The target was a DUF2384 domain-containing protein from Acidobacteriota, or possibly one domain of it. Its binding site was a largely helical surface, rich in arginine, with a small hydrophobic patch.

Target sequence: MAATPQGPSVPPPTLAEIRAGLPASFLDRLKDTLDVTETQLARVVGIPRQTLVRRRLRGVLRRDEGDRAARVARVFNMALSYFDGNREHALDWLKHPNPALAGETPLRRADTATGAEDVIDLIGRLEHGIPT

Starting antibody Fv: VH: EVKLLESGGGLVQPGGSQKLSCAASGFPIRDDFMSWVRQAPGKGLEWIGEIEEKGGETNYTPSLKDKFIISRDNAKNTLYLQMSKVRSEDTALYYCARDKLLALDYWGQGTTLTVSS VL: DIVMTQAAFSNPVTLGTSASISCRSSKSLDEDEDDLFLYWYLQKPGQSPQLLIYQLSKRASGVPDRFSSSGSGTDFTLRISRVEAEDVGVYYCAQYTGSPFTFGGGTKLEIK

Backbone model:
């Protein structure tokens, strides 16, 4: 395997942190890690742009918003692990349409809990050589 | 230091088209939404619209959405406003502005578009 | 669209006294949120607009503390204590609680 720089994972928040109000700075980390715009971030986490701004100003996310952000981080971390820490390859995979997901990108699919499970299952099949 | 410099104004005939530019220096525009705002002579400010960081989506004042197209070239650190089918009511000073957290925190000097009769 | 309404002129003020500029929105800006996306801009004669106040009451960088802003629902006020000659210009309120971004018509501050 060619030597490539490894990207950092996004440490998953604990359940207690989500219940107490996940810091809105988690969105900044997620946005930077995914290399997405504010509009793309809003779409993936299911939070309107104006609401994201309000949450950054207040400093914390609502519980359901924290759950959605944590879900996206988990999908990224699993893709990152599948690509041996290669952030560029993980992001390319996450952002390109996938036939196993009916032509959606994995990142777009992760905007719901069910869709995120589809992506996680797909990564699992790829890791074990199971045809998708 | 942050600077925004609009250009491309001037005299345009009714029904014509024009493209305005906004050159940014002192910050990379790729990190921010950018807006266009206009001000007709002796009148107040009118928001035209905005464009997201990477240029994929725009949002306009509804009554203006079919007249204007906002675009950006982040490699050139430049914002654009394309207008079509101009009328005398489009005579105005056109500003670009940086959008930080829904606040237009820095504005250019503006460039004047004059639509002749 | 949310319409922002301002009187075109303030009452003329004497230098060193206080001025108030009112702004009214056509619908409530704070229905379910703690923070309001209400803004104040100053356009000095011959200059571009400059941000004074964001999120109802926060002063932009370099804005003196003699500028303050308050309000709720549909009624908002910019207050300028100890008015100085450099404060002359047109004051615009604005909102971006929802699209589109809208400005008030502007209020001209006049010195006696």
């Amino acid at each position: 395997m060619a030597a490539t720089p490894q990207g950092p994972s996004v440490p998953p928040p604990t359940l207690a942190e989500i219940r107490a109000g996940l810091p809105a700075s988690f969105l900044d980390r997620l946005k930077d890690t995914l290399d997405v715009t504010e509009t793309q971030l809003a779409r993936v986490v299911g939070i309107p742009r104006q609401t994201l701004v309000r949450r950054r100003l207040r400093g914390v996310l609502r519980r359901d918003e924290g759950d959605r952000a944590a879900r996206v981080a988990r999908v990224f971390n699993m893709a990152l692990s599948y690509f041996d820490g290669n952030r560029e390859h993980a992001l390319d995979w996450l952002k390109h349409p996938n036939p196993a997901l009916a032509g959606e990108t994995p990142l777009r699919r992760a905007d719901t809990a069910t869709g995120a499970e589809d992506v996680i299952d797909l990564i699992g099949r790829l890791e074990h050589g199971i045809p998708t | 230091e942050v600077k925004l410099l609009e250009s491309g104004g001037g005299l345009v005939q009714p029904g014509g088209s024009q493209k305005l530019s906004c050159a940014a220096s002192g910050f990379p525009i790729r990190d921010d939404f950018m807006s266009w705002v206009r001000q007709a002579p002796g009148k107040g400010l009118e928001w035209i619209g905005e464009i997201e960081e990477k240029g994929g989506e725009t949002n306009y004042t509804p009554s203006l959405k079919d007249k204007f197209i906002i675009s950006r070239d982040n490699a050139k650190n430049t914002l654009y406003l394309q207008m079509s089918k101009v009328r005398s009511e489009d005579t105005a000073l056109y500003y670009c502005a940086r959008d930080k957290l829904l606040a237009l925190d820095y504005w250019g000097q503006g460039t004047t578009l004059t639509v002749s009769s | 669209d949310i319409v922002m309404t301002q009187a075109a002129f303030s009452n003329p003020v004497t230098l060193g006294t206080s001025a108030s500029i009112s702004c009214r929105s056509s619908k409530s800006l704070d229905e379910d949120e703690d923070d309001l996306f209400l803004y104040w801009y100053l356009q000095k004669p011959g200059q571009s607009p400059q941000l004074l106040i964001y999120q109802l009451s926060k002063r932009a960088s370099g804005v003196p503390d003699r500028f303050s802003s308050s309000g709720s629902g549909t009624d908002f006020t910019l207050r300028i204590s100890r008015v100085e000659a450099e404060d002359v210009g047109v004051y615009y309120c604005a909102q971006y609680t929802g699209s589109p971004f809208t400005f008030g018509g502007g209020t001209k501050l006049e010195i006696k």

All structures and outcomes described here were computed, and none was checked by experiment. Binder residues carry H: for the heavy chain or L: for the light chain, numbered sequentially along each, while target residues have no prefix.

In the starting model, H:Glu50 and H:Asp99 formed salt bridges with Arg49, against which H:Phe33 rested. The CDR-H2 loop also paired charges with Lys31, Asp35 and Arg43. H:Leu101, H:Leu102 and L:Phe37 covered the patch formed by Val53 and Leu57.

## Round 1: Exchanging acidic side chains

With H:Glu52Asp, H:Glu53Asp and H:Asp99Glu made together, the binder was predicted to bind better than the starting design. H:Asp52 kept the hydrogen bond to Thr37, added one to Thr39 and packed against both. H:Asp53 retained the Lys31 salt bridge and the hydrogen bond to the Glu38 backbone, gained contact with Thr37, and no longer held its charge close to that of Glu38. H:Glu99 still paired with Arg49. Elsewhere, H:Phe33 reached Glu38, and L:Tyr96 gained a backbone hydrogen bond with Gln50.

The shorter CDR-H2 acids probably fitted more closely with less repulsion, although no edit was tested alone. This variant became the current lead.

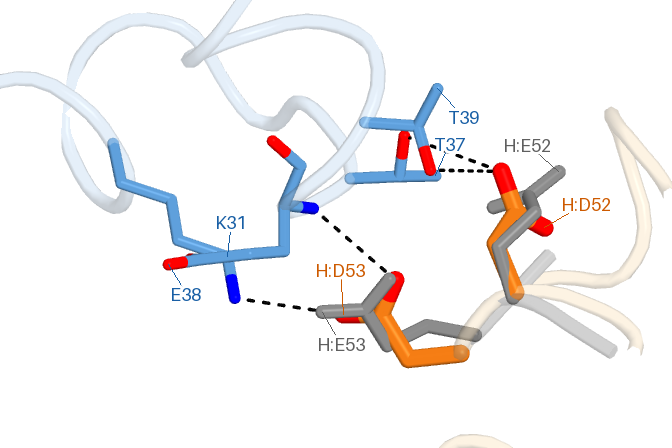
H:Glu52Asp and H:Glu53Asp beside Lys31, Thr37, Glu38 and Thr39, with old side chains in gray, new ones in orange and target residues in blue. These views use one predicted model apiece and draw its polar contacts as dashes; the description keeps to bonds found in a majority of the models.

## Round 2: Isoleucine in CDR-L3

The model indicated that L:Tyr96Ile greatly weakened the interface, and the edit was dropped. The tyrosine had made a backbone hydrogen bond with Gln50, but the variant could not be placed reliably on the target. That bond alone did not explain so large a loss. A β-branched residue may have supported the loop less well than the aromatic ring.

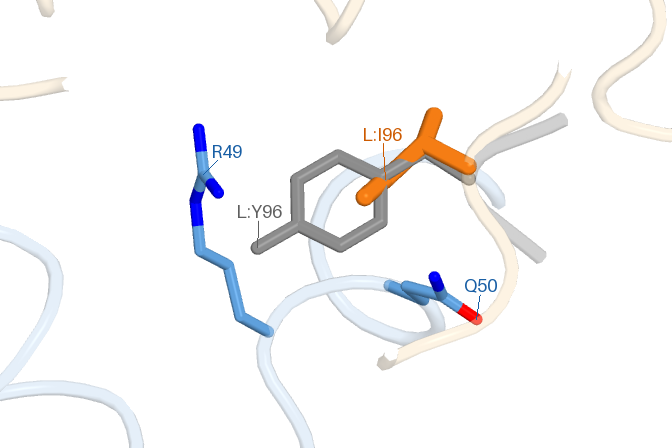
L:Tyr96Ile near Arg49 and Gln50 of the target.

## Round 3: Histidine in CDR-H2

For the H:Asp53His variant, binding was expected to be far weaker than the current lead's. The aspartate had paired with Lys31, touched Thr37 and hydrogen-bonded to the Glu38 backbone, whereas histidine gave no dependable complex. A bulkier ring without negative charge presumably could not do the same work, and the aspartate stayed.

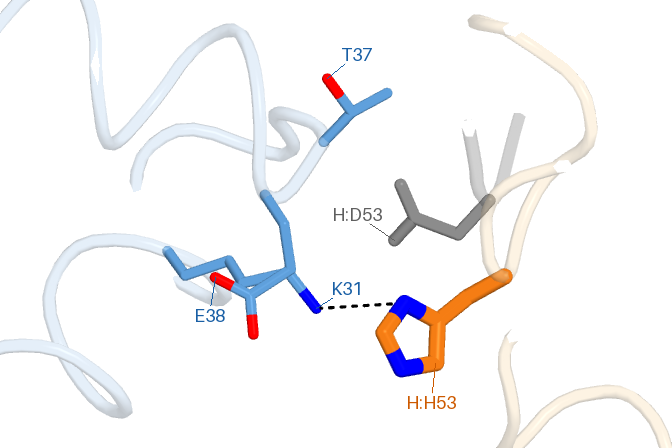
H:Asp53His with target residues Lys31, Thr37 and Glu38.

## Round 4: CDR-H1 and CDR-L3

Once H:Phe33Val, L:Tyr96Phe and L:Thr97Ser were made, the binder was predicted to grip far more loosely than the current lead, and the set was discarded. No clear binding arrangement emerged. H:Phe33 had lain against Glu38 and Arg49, which valine may have been too short to reach. L:Thr97 had only grazed Gln50 and Arg54, but neither its replacement nor the loss of the L:Tyr96 hydroxyl could be excluded as a cause.

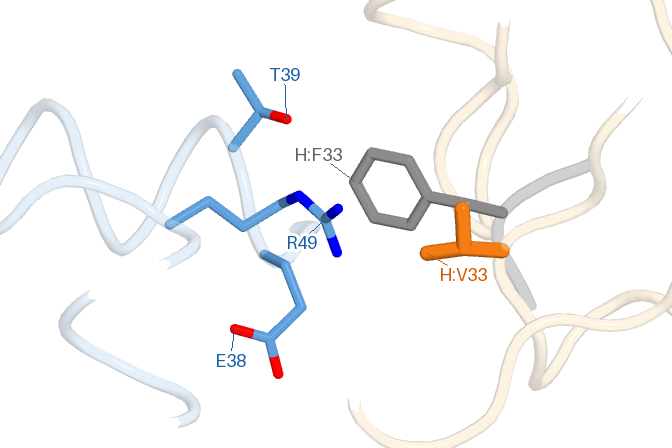
H:Phe33Val beside Glu38, Thr39 and Arg49.

## Round 5: Aromatic substitutions

Introducing H:Phe33Tyr, H:Glu50Phe and L:Tyr96His decreased the predicted affinity, so none was kept. H:Tyr33 preserved the ring's packing and added hydrogen bonds to Thr39 and Arg49, while L:Asp32 gained a salt bridge with Arg54. However, H:Phe50 gave up the Arg49 salt bridge, and L:His96 lost the backbone bond with Gln50. Packing of H:Asp52 against Thr39 and H:Leu102 against Arg49 also disappeared. Together, these losses apparently outweighed the new polar contacts.

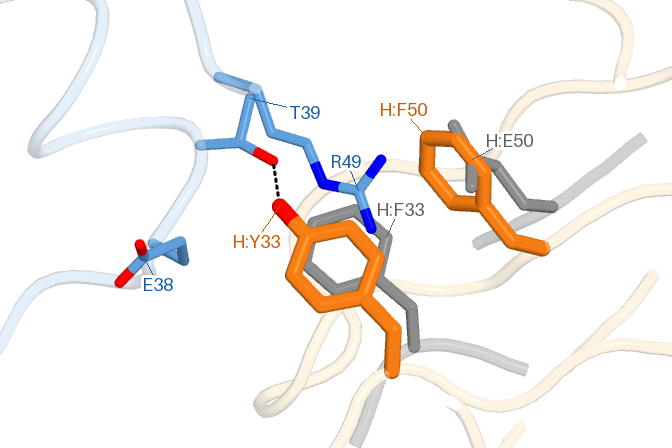
H:Phe33Tyr and H:Glu50Phe with Glu38, Thr39 and Arg49.

## Round 6: CDR-H2 and CDR-L1

With H:Asp52Asn, L:Asp32Tyr and L:Phe37Gly, the binder was predicted to bind worse, and the current lead stood. H:Asn52 lost the hydrogen bonds to Thr37 and Thr39, and neighbouring H:Asp53 lost its bonds to Lys31 and Glu38. Glycine removed the ring that had covered Gln50, Val53 and Arg54.

The light chain did gain contacts: L:Tyr32 lay against Arg55 and Arg62, and L:Glu31 paired with Arg62. The binder seemed to have shifted toward that end of the site at the expense of CDR-H2.

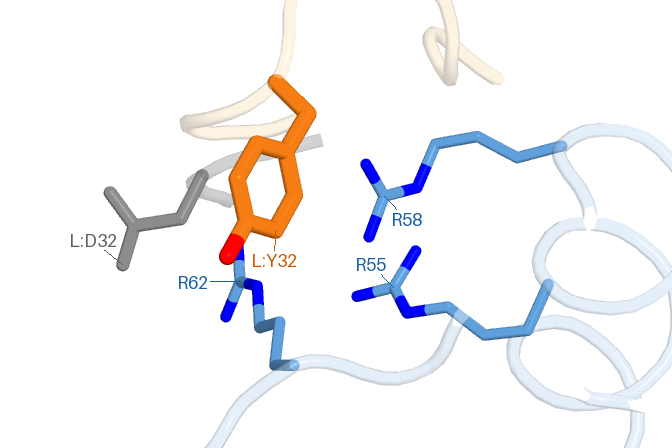
L:Asp32Tyr near Arg55, Arg58 and Arg62, with the old binder superimposed on the new pose.

## Round 7: CDR-H3 and the light-chain loops

According to the model, H:Leu102Asp, L:Leu29Trp and L:Thr97Leu severely weakened the interface, and they were set aside. The variant had no trustworthy placement. Of the original residues, only H:Leu102 had made substantial contact, against Arg49, Gln50 and Val53. Burying a carboxylate beside Val53 was plausibly costly even with an arginine nearby, though the larger light-chain residues could also have disturbed their loops.

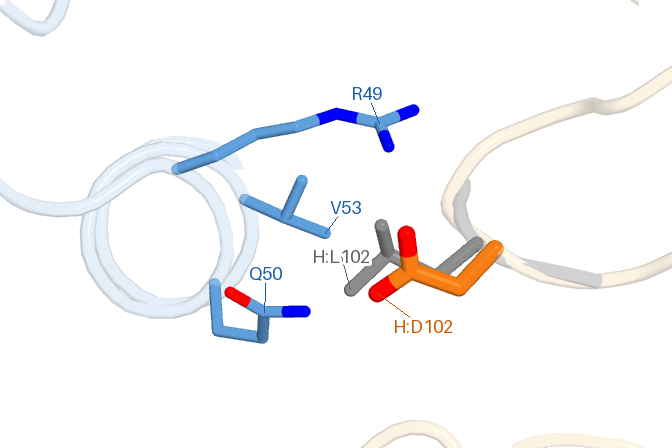
H:Leu102Asp beside Arg49, Gln50 and Val53, with the variant superimposed on the earlier design's pose.

## Round 8: Leucine in CDR-H2

The H:Glu57Leu variant was expected to bind much more weakly than the current lead and was not retained. The glutamate had rested against Thr39, and with leucine the binding geometry became uncertain. Because H:Glu57 had also paired with Arg43 in the starting model, a likely explanation was that this polar, positively charged surface suited an acid better than a hydrocarbon.

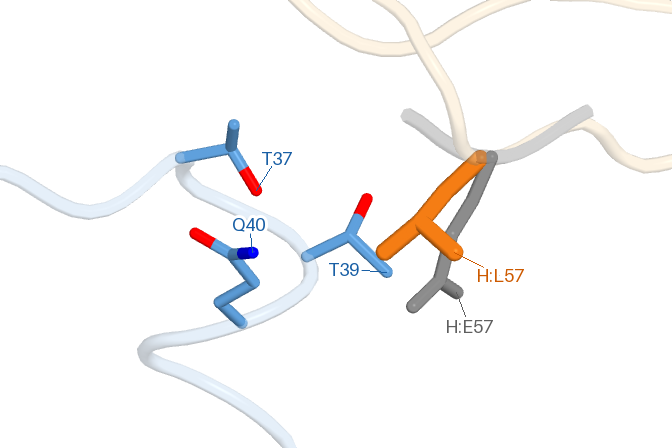
H:Glu57Leu with Thr37, Thr39 and Gln40.

## Round 9: Hydrophobic substitutions

After H:Asp52Leu, L:Asp35Trp and L:Gln55Met, the modelled grip was looser than the current lead's, so these edits went no further. Leucine could not reproduce the hydrogen bonds from H:Asp52 to Thr37 and Thr39. L:Trp35 kept a backbone hydrogen bond with Arg54 and traded an Arg58 salt bridge for packing against Arg54 and Leu57. L:Met55 touched Leu57 as glutamine had. The lost threonine bonds were a plausible cause, but their effect was not isolated.

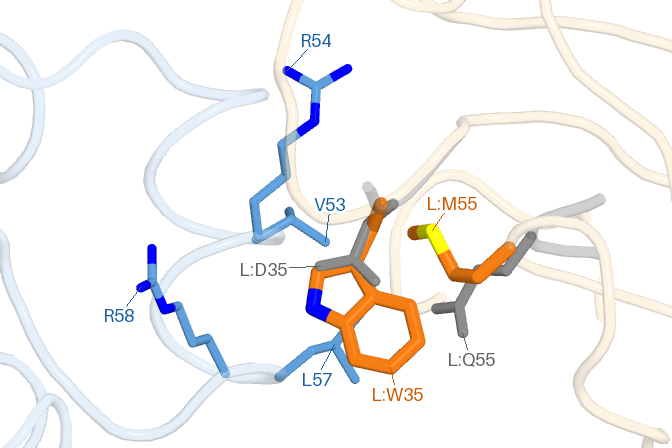
L:Asp35Trp and L:Gln55Met near Val53, Arg54, Leu57 and Arg58.

## Round 10: CDR-H1, CDR-H3 and CDR-L1

Introducing H:Pro28Asn, H:Lys100Leu and L:Asp35Ser increased the computed affinity, and all three entered the current lead. Neither heavy-chain position touched the target consistently, before or after. L:Ser35 kept the backbone bond with Arg54 but lost the Arg58 salt bridge. The contacts therefore did not explain the gain, although they suggested that this salt bridge was dispensable.

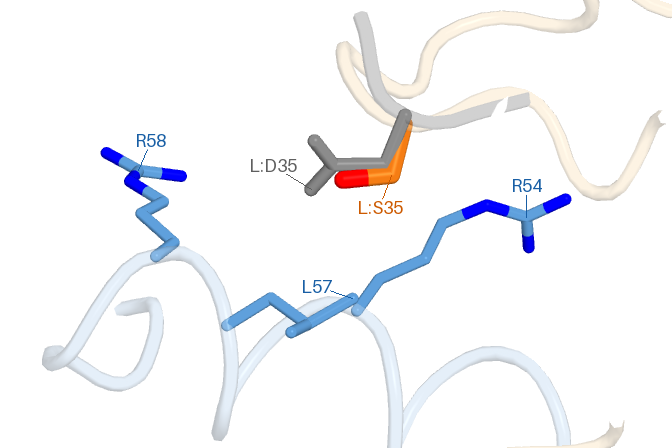
L:Asp35Ser beside Arg54, Leu57 and Arg58.

## Round 11: Isoleucine in CDR-L1

With L:Ser35Ile, the binder was predicted to bind better, and the edit was carried forward. The backbone bond with Arg54 persisted, while isoleucine added packing against Arg54, Leu57 and Arg58. Arginine carries its charge at the end of a hydrocarbon stem, so these arginines and the leucine probably offered a nonpolar surface that serine had left unused.

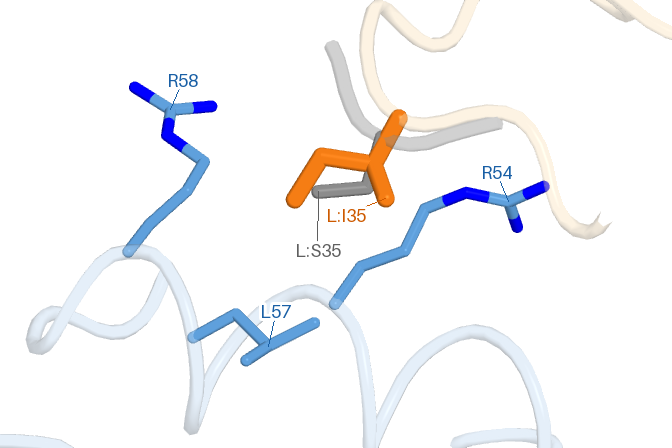
L:Ser35Ile beside Arg54, Leu57 and Arg58.

## Round 12: CDR-H2, CDR-H3 and CDR-L1

The model indicated a much weaker interface with H:Glu57Tyr, H:Glu99Thr and L:Phe37Leu, and all were rejected. H:Tyr57 still touched Thr39 but lacked the Arg43 salt bridge seen in the current lead. H:Thr99 lost the Arg49 salt bridge, and L:Leu37 reached Gln50 and Arg54 but no longer Val53. Even the unedited H:Asp52 lost its Thr37 hydrogen bond and its threonine packing. With losses so widespread, no single edit could be blamed.

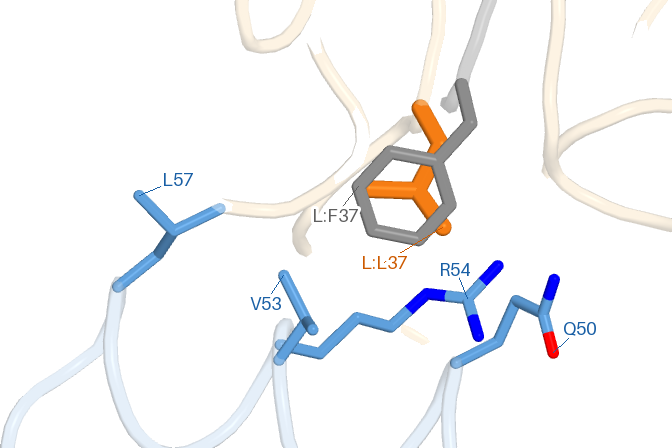
L:Phe37Leu with Gln50, Val53, Arg54 and Leu57.

## Round 13: Threonine in CDR-H3

For H:Leu101Thr, binding was expected to be about on par with that of the current lead, which kept its leucine. That leucine had packed against Val53 and Leu57, whereas threonine merely brushed them. The contact evidently contributed little, perhaps because H:Leu102, L:Ile35 and L:Phe37 already covered the patch.

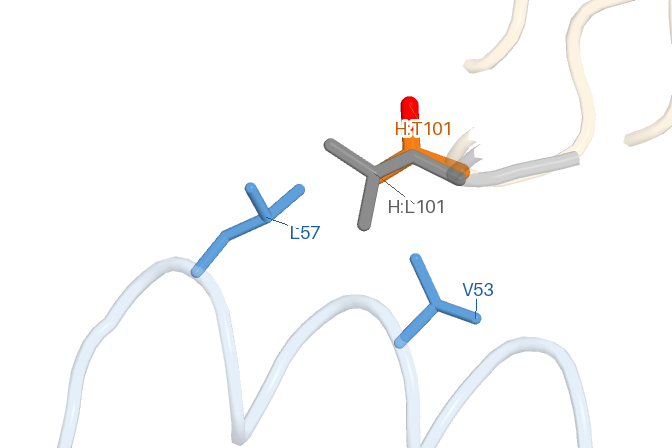
H:Leu101Thr near Val53 and Leu57.

## Round 14: CDR-H2 and the light-chain loops

Once H:Asp53Glu, L:Phe37Arg and L:Thr97Ile were made, the predicted grip was far looser than the current lead's, and the edits were not adopted. No reliable complex was available to inspect. L:Arg37 would have put a positive charge where the ring had met Gln50, Val53 and Arg54, and H:Glu53 may have restored the repulsion with Glu38. The effect of replacing L:Thr97, which scarcely reached the target, could not be separated from these.

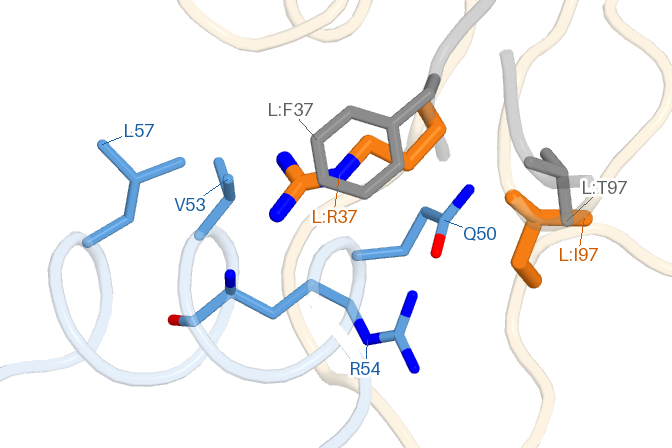
L:Phe37Arg and L:Thr97Ile with Gln50, Val53, Arg54 and Leu57.

## The resulting design

The best design came from round 11: VH: EVKLLESGGGLVQPGGSQKLSCAASGFNIRDDFMSWVRQAPGKGLEWIGEIDDKGGETNYTPSLKDKFIISRDNAKNTLYLQMSKVRSEDTALYYCARELLLALDYWGQGTTLTVSS VL: DIVMTQAAFSNPVTLGTSASISCRSSKSLDEDEDILFLYWYLQKPGQSPQLLIYQLSKRASGVPDRFSSSGSGTDFTLRISRVEAEDVGVYYCAQYTGSPFTFGGGTKLEIK

It differed from the start by H:Pro28Asn, H:Glu52Asp, H:Glu53Asp, H:Asp99Glu, H:Lys100Leu and L:Asp35Ile. Its predicted binding was far better than the starting design's, with moderate confidence in the modelled interface.

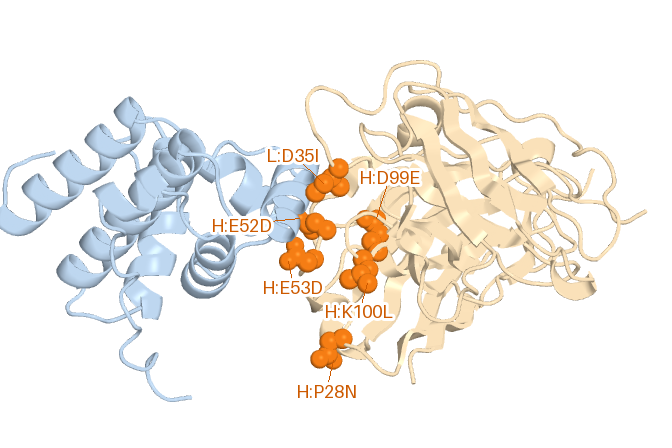
The final complex, with the target in pale blue, the binder in pale orange and side chains that differ from the start as orange spheres.

The predictions favored a binder that met the polar part of this site with acids of suitable length. Short aspartates at H:52 and H:53 engaged Thr37, Thr39, Lys31 and the Glu38 backbone, while H:Glu57 faced Arg43. H:Glu50 and H:Glu99 paired with Arg49 beside the ring of H:Phe33. Further salt bridges, from H:Lys54 to Asp35 and from L:Glu33 to Arg55 and Arg62, appeared in the model but were never tested.

Around Val53, Leu57 and the adjoining arginine stems, the predictions favored hydrophobic side chains, namely H:Leu102, L:Ile35 and L:Phe37, with L:Tyr96 retained beside Gln50. H:101 tolerated a smaller polar residue. Single edits supported the preferences at H:53, H:57, L:35 and L:96, while the others rested on contacts and grouped edits. The changes to avoid, by these predictions, were removing the heavy-chain acids at the interface, shrinking the contacting aromatic residues, and placing charge against the hydrophobic patch.